# A minibinder against a DUF473 domain-containing protein

The target is a DUF473 domain-containing protein from Methanosarcinaceae, and the sequence used here may be one domain of it. The site combines a helical surface, neighbouring strands and a loop.

Target sequence: MEYIALTGIADSVIEILKKHELRTLEIRNPQNFFGVLGLNAGDSVLLTSTSLQDLTDGTSGLIAKVIQKEISVHSFVSSNDLYIEERETLSARIQLECRHMARVRSVISNEIGKPVRVDARDISCYEAR

Starting binder, 63 residues: NKKKIYRILKNMLIDLFKASPKFVEKEIEDAVEEYLKGMDGDEYKKAKEEIIEAAKKYHAKKQ

Backbone model:
């Protein structure tokens, strides 16, 4: 089954989602942000701690359902003693419901600046409970 | 508001492609087509060129 993949998600975050089954993540990483732009409520997404560069067949991930997402502009201040610069960026908050584990069979797309897409086989939903 | 969002997306693409392991112009072109295609035609061309040149210049320095 084809999924958008979010890569480099800390193992601790994935374990919290397995344990509590519902969690909101803040996505500021640009590569993952572009993945979230391709997601809608009701879609499933693969989460992995594996980096984009290391993603391959056999990679394990957690399948979660997108419950909701919110895209927002964040302003933050970069300064030194003499100058203040206001910078703007986009971030996403995505509420995820844990579904099951999966294993990557093939990487469909891993280009920089595009949603990462994988074909994955579903495996046990009880692995981390 | 829409113009502001595209400006922010352009800058995010610059940062992303400077941080990539190598310069691949086609990857930049595809991302620009996906995320910036709603820009006015002149602004689209300028943004595309700006992203490509920023990434190319940065990667040339790394060599």
């Amino acid at each position: 089954m084809e999924y958008i993949a979010l890569t480099g998600i800390a193992d601790s975050v994935i374990e919290i989602l397995k344990k509590h089954e519902l969690r909101t993540l803040e996505i500021r990483n640009p590569q993952n942000f572009f993945g979230v732009l391709g997601l809608n409520a009701g879609d499933s997404v693969l989460l992995t701690s594996t980096s984009l560069q290391d993603l391959t067949d056999g990679t394990s991930g957690l399948i979660a359902k997108v419950i909701q997402k919110e895209i927002s502009v964040h302003s933050f201040v970069s300064s030194n003693d003499l100058y203040i610069e206001e910078r703007e960026t986009l971030s996403a908050r995505i509420q995820l419901e844990c579904r099951h584990m999966a294993r990557v069979r093939s990487v469909i797309s891993n280009e920089i600046g595009k949603p990462v897409r994988v074909d994955a086989r579903d495996i046990s939903c009880y692995e981390a409970r | 508001n829409k113009k502001k969002i595209y400006r922010i997306l352009k800058n995010m693409l610059i940062d992303l492609f400077k941080a990539s392991p190598k310069f691949v112009e086609k990857e930049i072109e595809d991302a620009v087509e996906e995320y910036l295609k709603g820009m006015d035609g002149d602004e689209y061309k300028k943004a595309k060129e700006e992203i490509i040149e920023a990434a190319k210049k940065y990667h040339a320095k790394k060599q």

The binder's first helix runs from the target's strands (V73, E88, T89, L90) across its helical surface (P30, Q31, F33, F34) to I112 in its loop. The second helix meets that loop at G113 and K114 and reaches target F34 and L37.

All structures are predicted, and every outcome reflects a computed interface score, untested by experiment. Each mutant of the binder is built on and compared with the reference, the best design up to that point.

## Along the first helix and beside the target loop

The first mutant is K4A/I8V. Binder K4 forms a salt bridge with target E88, while I8 nestles against target V73, E88, T89 and L90. The mutant is inferior by the score. It has no reliable pose, so we can only suspect that removing the charge, trimming the hydrophobic side chain, or both, spoils the fit to the strands.

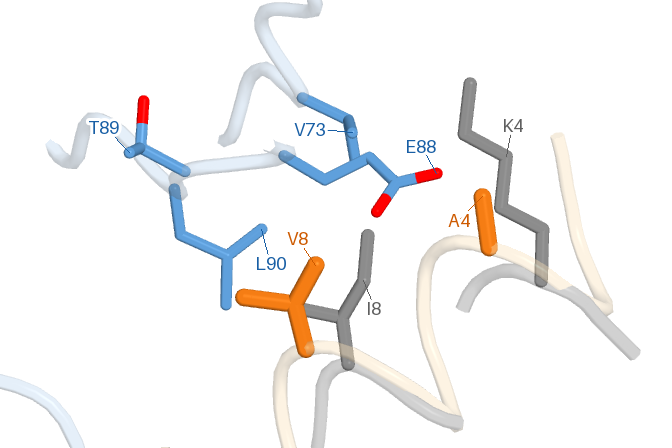
I8V and K4A beside target V73, E88, T89 and L90, with old side chains gray, new ones orange and target residues blue. Only one of the repeated predictions is pictured each time, with dashes for its possible hydrogen bonds; a bond that most other predictions lack is treated as absent in the text.

In L16R/E27D, the original leucine lies against target P30, Q31, F34 and I112, and the glutamate just grazes I112. By the score, this pair is inferior. Its placement is uncertain, but a charged arginine would plausibly sit badly in such a nonpolar patch.

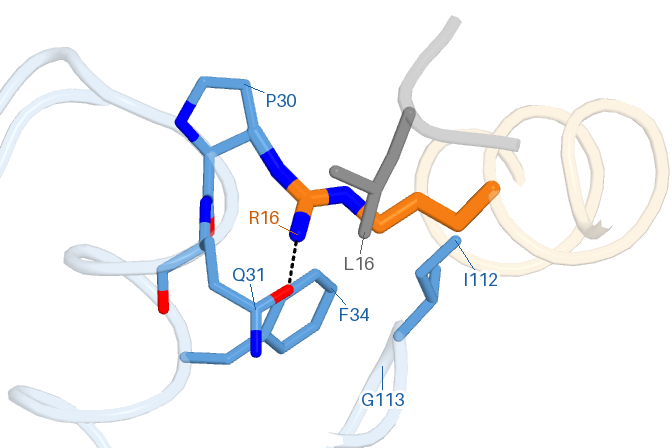
L16R among target P30, Q31, F34, I112 and G113.

I5M/D30N changes an isoleucine resting on target L90 and an aspartate that pairs with target K114 while lying near the like charge of E111. The score is essentially unchanged, and the reference stays. Without a dependable pose, contacts cannot tell us why.

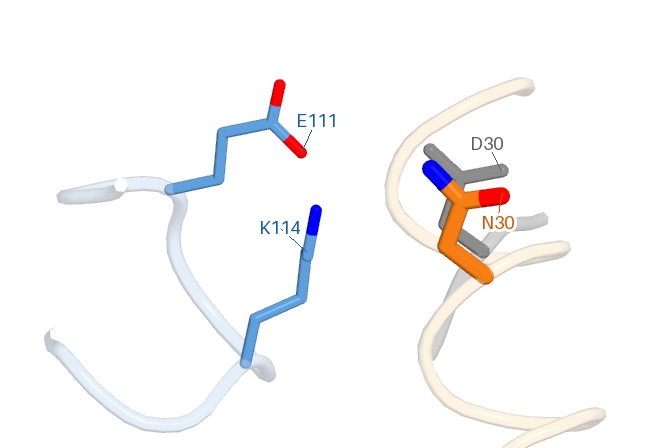
D30N near target E111 and K114.

Next is M12F/F17Y/D30N. Besides the same aspartate, it replaces M12, which contacts target P30, F33 and L90, and F17, which leans on target I112. The combination scores as inferior and cannot be placed with confidence. A rigid ring may fit less well than flexible methionine, or the added hydroxyl may be unwelcome beside I112.

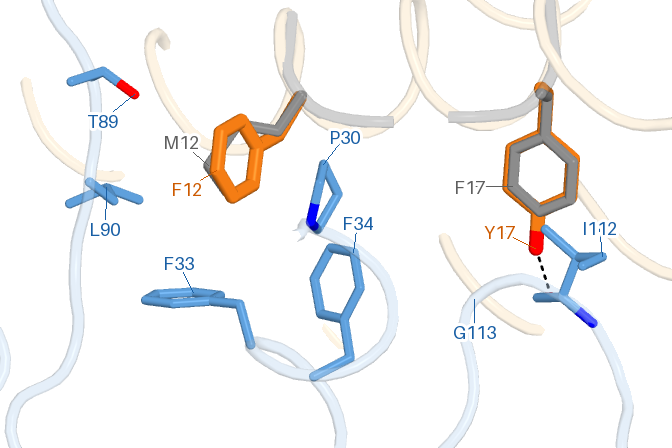
M12F and F17Y with target P30, F33, F34, L90 and I112.

## The second helix and its neighbours

I8K/Y35L alters the isoleucine on the target strands and a tyrosine that lies against target F34 and L37, hydrogen bonding to the F34 backbone. This mutant is inferior by the score, with no trustworthy pose. Burying lysine between target V73 and L90 could be costly, and leucine has no side-chain group to make the tyrosine's hydrogen bond.

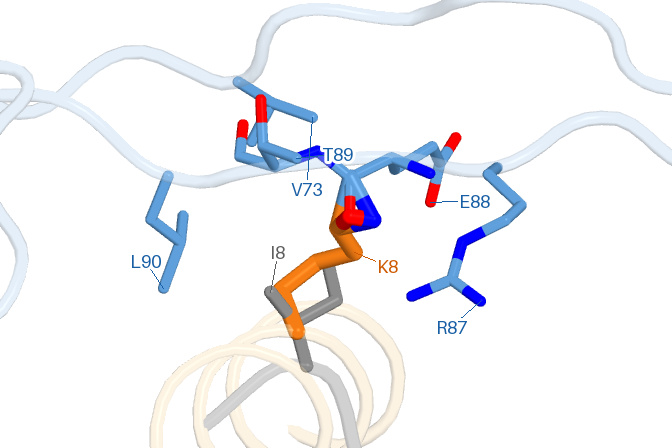
I8K beside target V73, R87, E88, T89 and L90.

P21Q/D30E replaces a loop proline that brushes target Q53 and lengthens the acid paired with target K114. It scores about level with the reference and is not kept. The pose shifts, and neither new residue holds a steady contact. Binder Y35 trades target L37 for G113 and K114, binder A47 reaches L37, and binder I8 and A31 lose target V73 and G113, respectively. These gains and losses may roughly cancel.

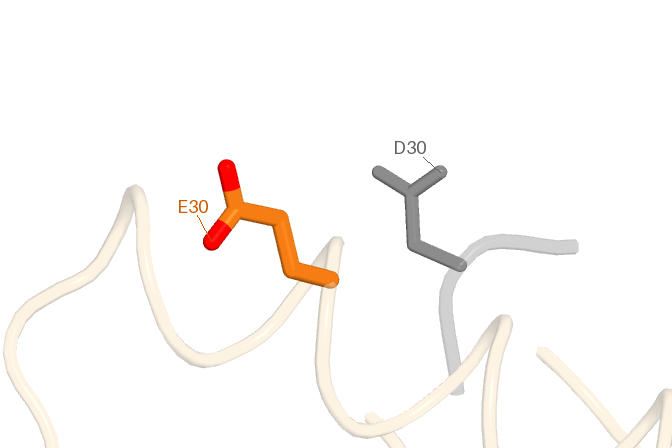
D30E with the old binder laid onto the new pose and no target residue near enough to draw.

L16A/Y35F shortens the leucine on target P30, Q31, F34 and I112 and removes the hydroxyl that bonds to the target F34 backbone. The result is inferior by the score. No pose is convincing, though lost hydrophobic contact and a lost hydrogen bond are both reasonable suspects.

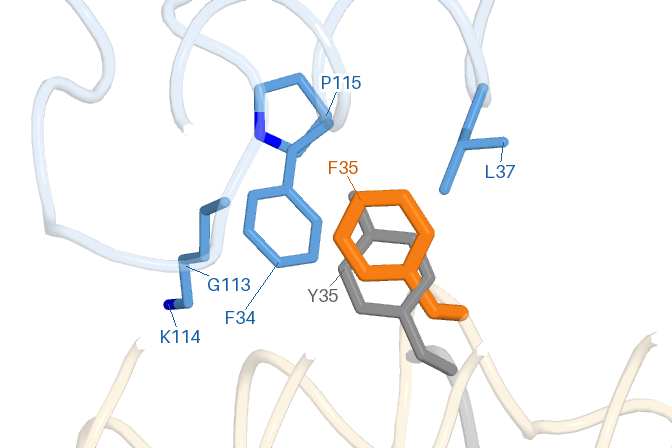
Y35F near target F34, L37, G113, K114 and P115.

D30S/Y35Q replaces the aspartate between target E111 and K114 and the tyrosine on target F34 and L37. It is far superior by the score and becomes the reference. Binder S30 hydrogen bonds to K114 without bringing a negative charge near E111. Binder Q35 keeps contact with F34 and bonds to the backbone of target G113, while binder E34 now lies against K114 in a salt bridge. A better polar match to the loop is the likely reason, although the two mutations cannot be credited separately.

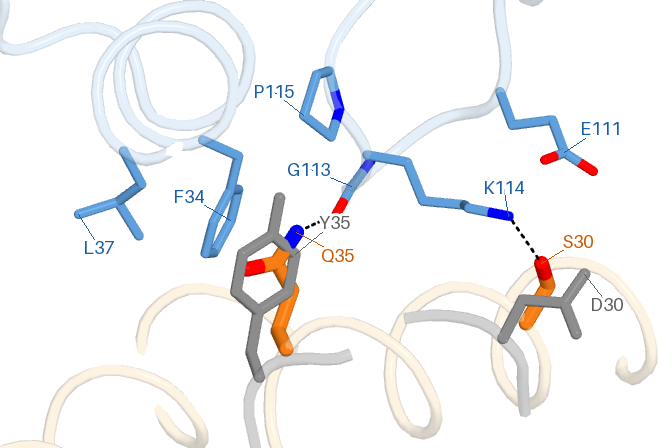
Y35Q and D30S with target F34, L37, E111, G113 and K114.

## Around target E88 and K114

On this background comes K4F/S30E, changing the lysine paired with target E88 and the serine bonded to target K114. By the score it is far inferior. Binder F4 contacts target V73 and E88 but cannot form a salt bridge, and binder E30 loses the hydrogen bond and approaches the like charge of target E111. Either electrostatic change could contribute. The earlier, neutral mutant carrying D30E only exchanged one acid for another at this position.

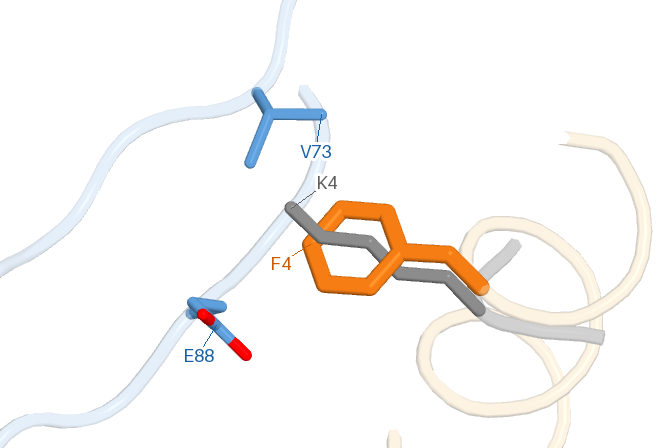
K4F beside target V73 and E88.

K4R/E34A changes the binder's salt-bridge partners for target E88 and K114, respectively. This mutant is superior by the score, and both mutations carry forward. R4 keeps the bridge to E88 and adds contact with target V73, while binder A34 still rests on K114. Arginine's longer reach may supply the gain, and the bridge from binder position 34 appears dispensable in this combination.

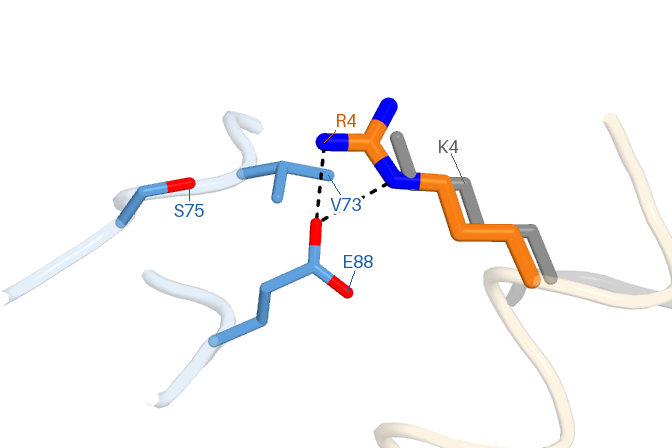
K4R with target V73, S75 and E88.

## The hydrophobic face and its rim

In L9M/G41P/K45E, the leucine contacts target F34 and L90, whereas the other two residues sit in the third helix with no lasting target contact. The score rates the mutant superior, making it the reference. Binder M9 retains both contacts and extends to target L37, and binder M12 gains target F34. P41 and E45 stay off the interface. Methionine may fill this surface more completely, but an indirect effect from the third helix remains possible.

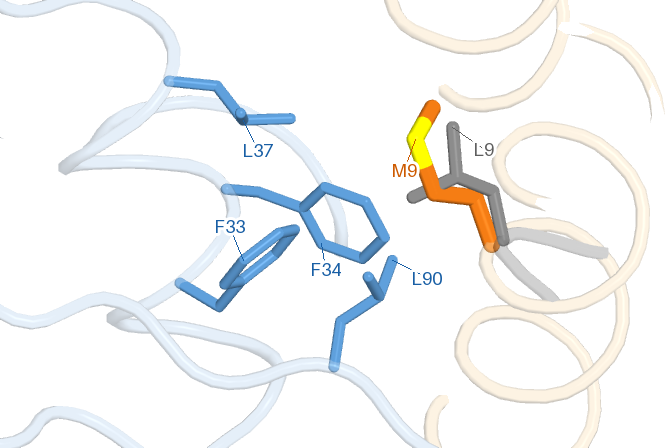
L9M among target F33, F34, L37 and L90.

L16A/S20T cuts back the leucine on target P30, Q31, F34 and I112 and alters a loop serine that skims I112. It proves far inferior by the score. A16 retains only a glancing contact with I112, and T20 behaves much as the serine did. Lost leucine packing is the likelier cause, consistent with the earlier mutant containing L16A.

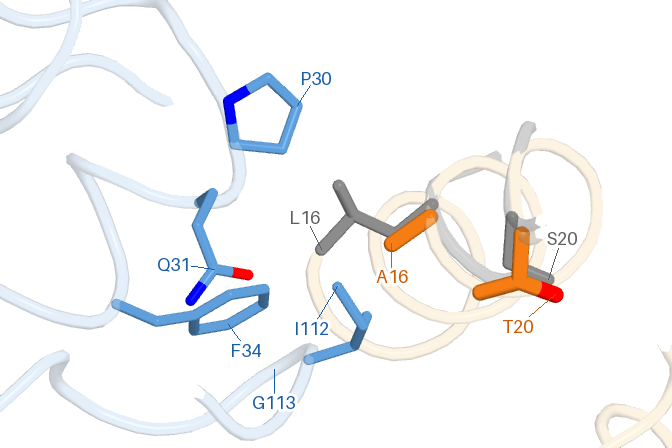
L16A and S20T near target P30, Q31, F34 and I112.

R4W/L13F puts aromatic rings in place of the arginine on target V73 and E88 and a leucine on target F34. The pair scores as far inferior. W4 keeps V73 but gives up the salt bridge, and F13 adds target G113. Meanwhile binder I5, M12 and L16 lose target L90, F34 and Q31, respectively, suggesting that the added bulk unsettles packing along the helix.

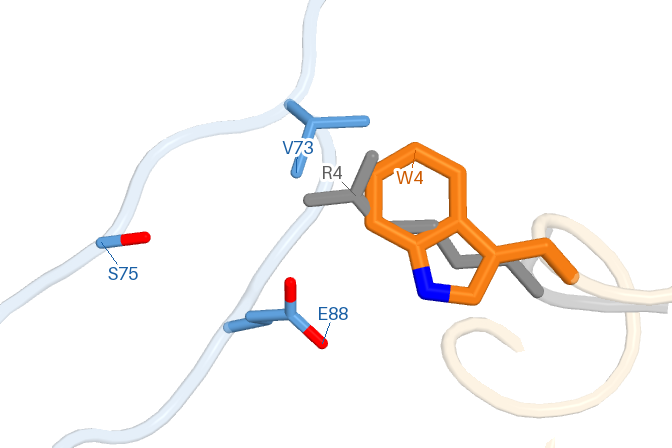
R4W beside target V73, S75 and E88.

N1Q/P21D/Q35Y changes a terminal residue with no steady contact, a proline now grazing target I112, and the glutamine on target F34 and G113. Relative to the reference, it is far inferior by the score. Q1 stays free and D21 brushes target Q53. The restored tyrosine contacts target F34, L37 and G113 and keeps the G113 backbone bond, so that bond alone is not enough. Binder M9 and M12 lose target F34, and binder A34 loses target K114. The ring may make its contacts at its neighbours' expense, though replacing the proline could also matter.

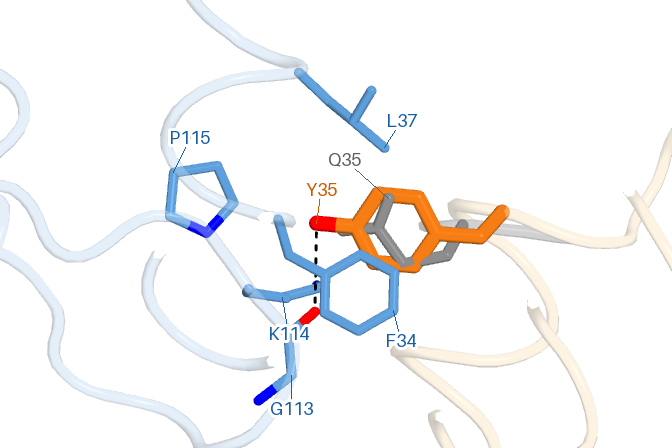
Q35Y among target F34, L37, G113, K114 and P115.

I5W/S30T enlarges the isoleucine on target L90 and adds a methyl group to the serine bonded to target K114. The score places it far below the reference. W5 reaches target L37, I71 and L90, but binder M9 loses L90 and binder M12 loses target F34. Binder T30 only skims target E111 and K114, without the hydrogen bond. Crowding by tryptophan and an awkwardly oriented hydroxyl are both plausible.

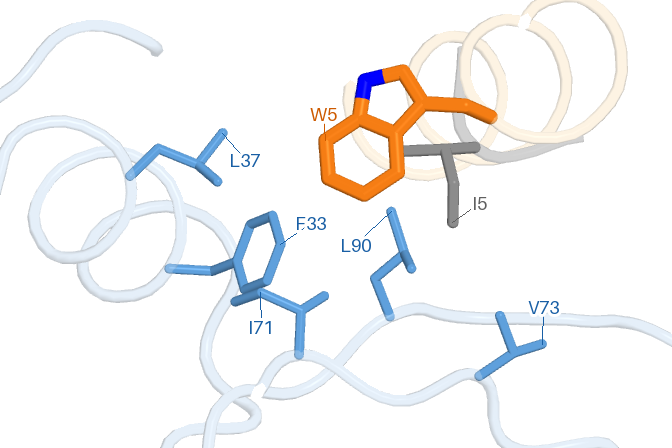
I5W with target F33, L37, I71, V73 and L90.

L13M/L16F/Q35T changes residues that all meet target F34, with L16 also on target P30, Q31 and I112, and Q35 bonded to target G113. This mutant is far inferior by the score. M13 keeps F34, F16 exchanges Q31 for G113, and T35 makes only faint contacts and no hydrogen bond. Binder M9 and M12 both lose F34, and M12 also loses P30. Phenylalanine may be too bulky here, and threonine too short to reach the backbone.

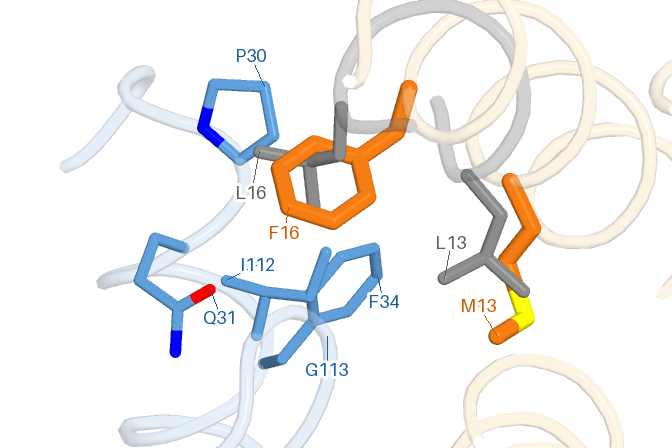
L16F and L13M beside target P30, Q31, F34, I112 and G113.

## The whole interface

The best design carries K4R/L9M/D30S/E34A/Y35Q/G41P/K45E. It is far superior to the start by the score, and its interface is predicted with confidence.

Final sequence: NKKRIYRIMKNMLIDLFKASPKFVEKEIESAVEAQLKGMDPDEYEKAKEEIIEAAKKYHAKKQ

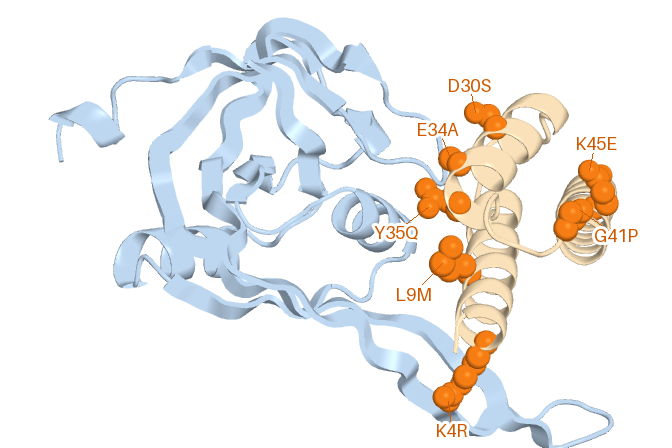
The final complex, with the target pale blue, the binder pale orange and side chains that differ from the start as orange spheres.

Every mutant combines mutations, so preferences at single positions are inferences. The predictions favor an aliphatic stripe on the binder's first helix, made of I5, I8, M9, M12, L13 and L16, covering the target from V73 and L90 across F34 to I112, where binder F17 joins in. At one end, they favor a positive side chain at binder position 4, with arginine joining R7 against target E88. On the second helix, they favor a small, neutral hydrogen-bonding residue such as S30 beside target K114, small residues at 31 and 34 against the loop, and glutamine at 35 reaching the target G113 backbone.

The predictions argue against putting charge into the stripe, shortening binder I8 or L16, losing the positive charge at position 4, or placing an acid near target E111. They also discourage new aromatic bulk, since rings that gain contacts of their own repeatedly come with lost packing between the binder's methionines and target F34.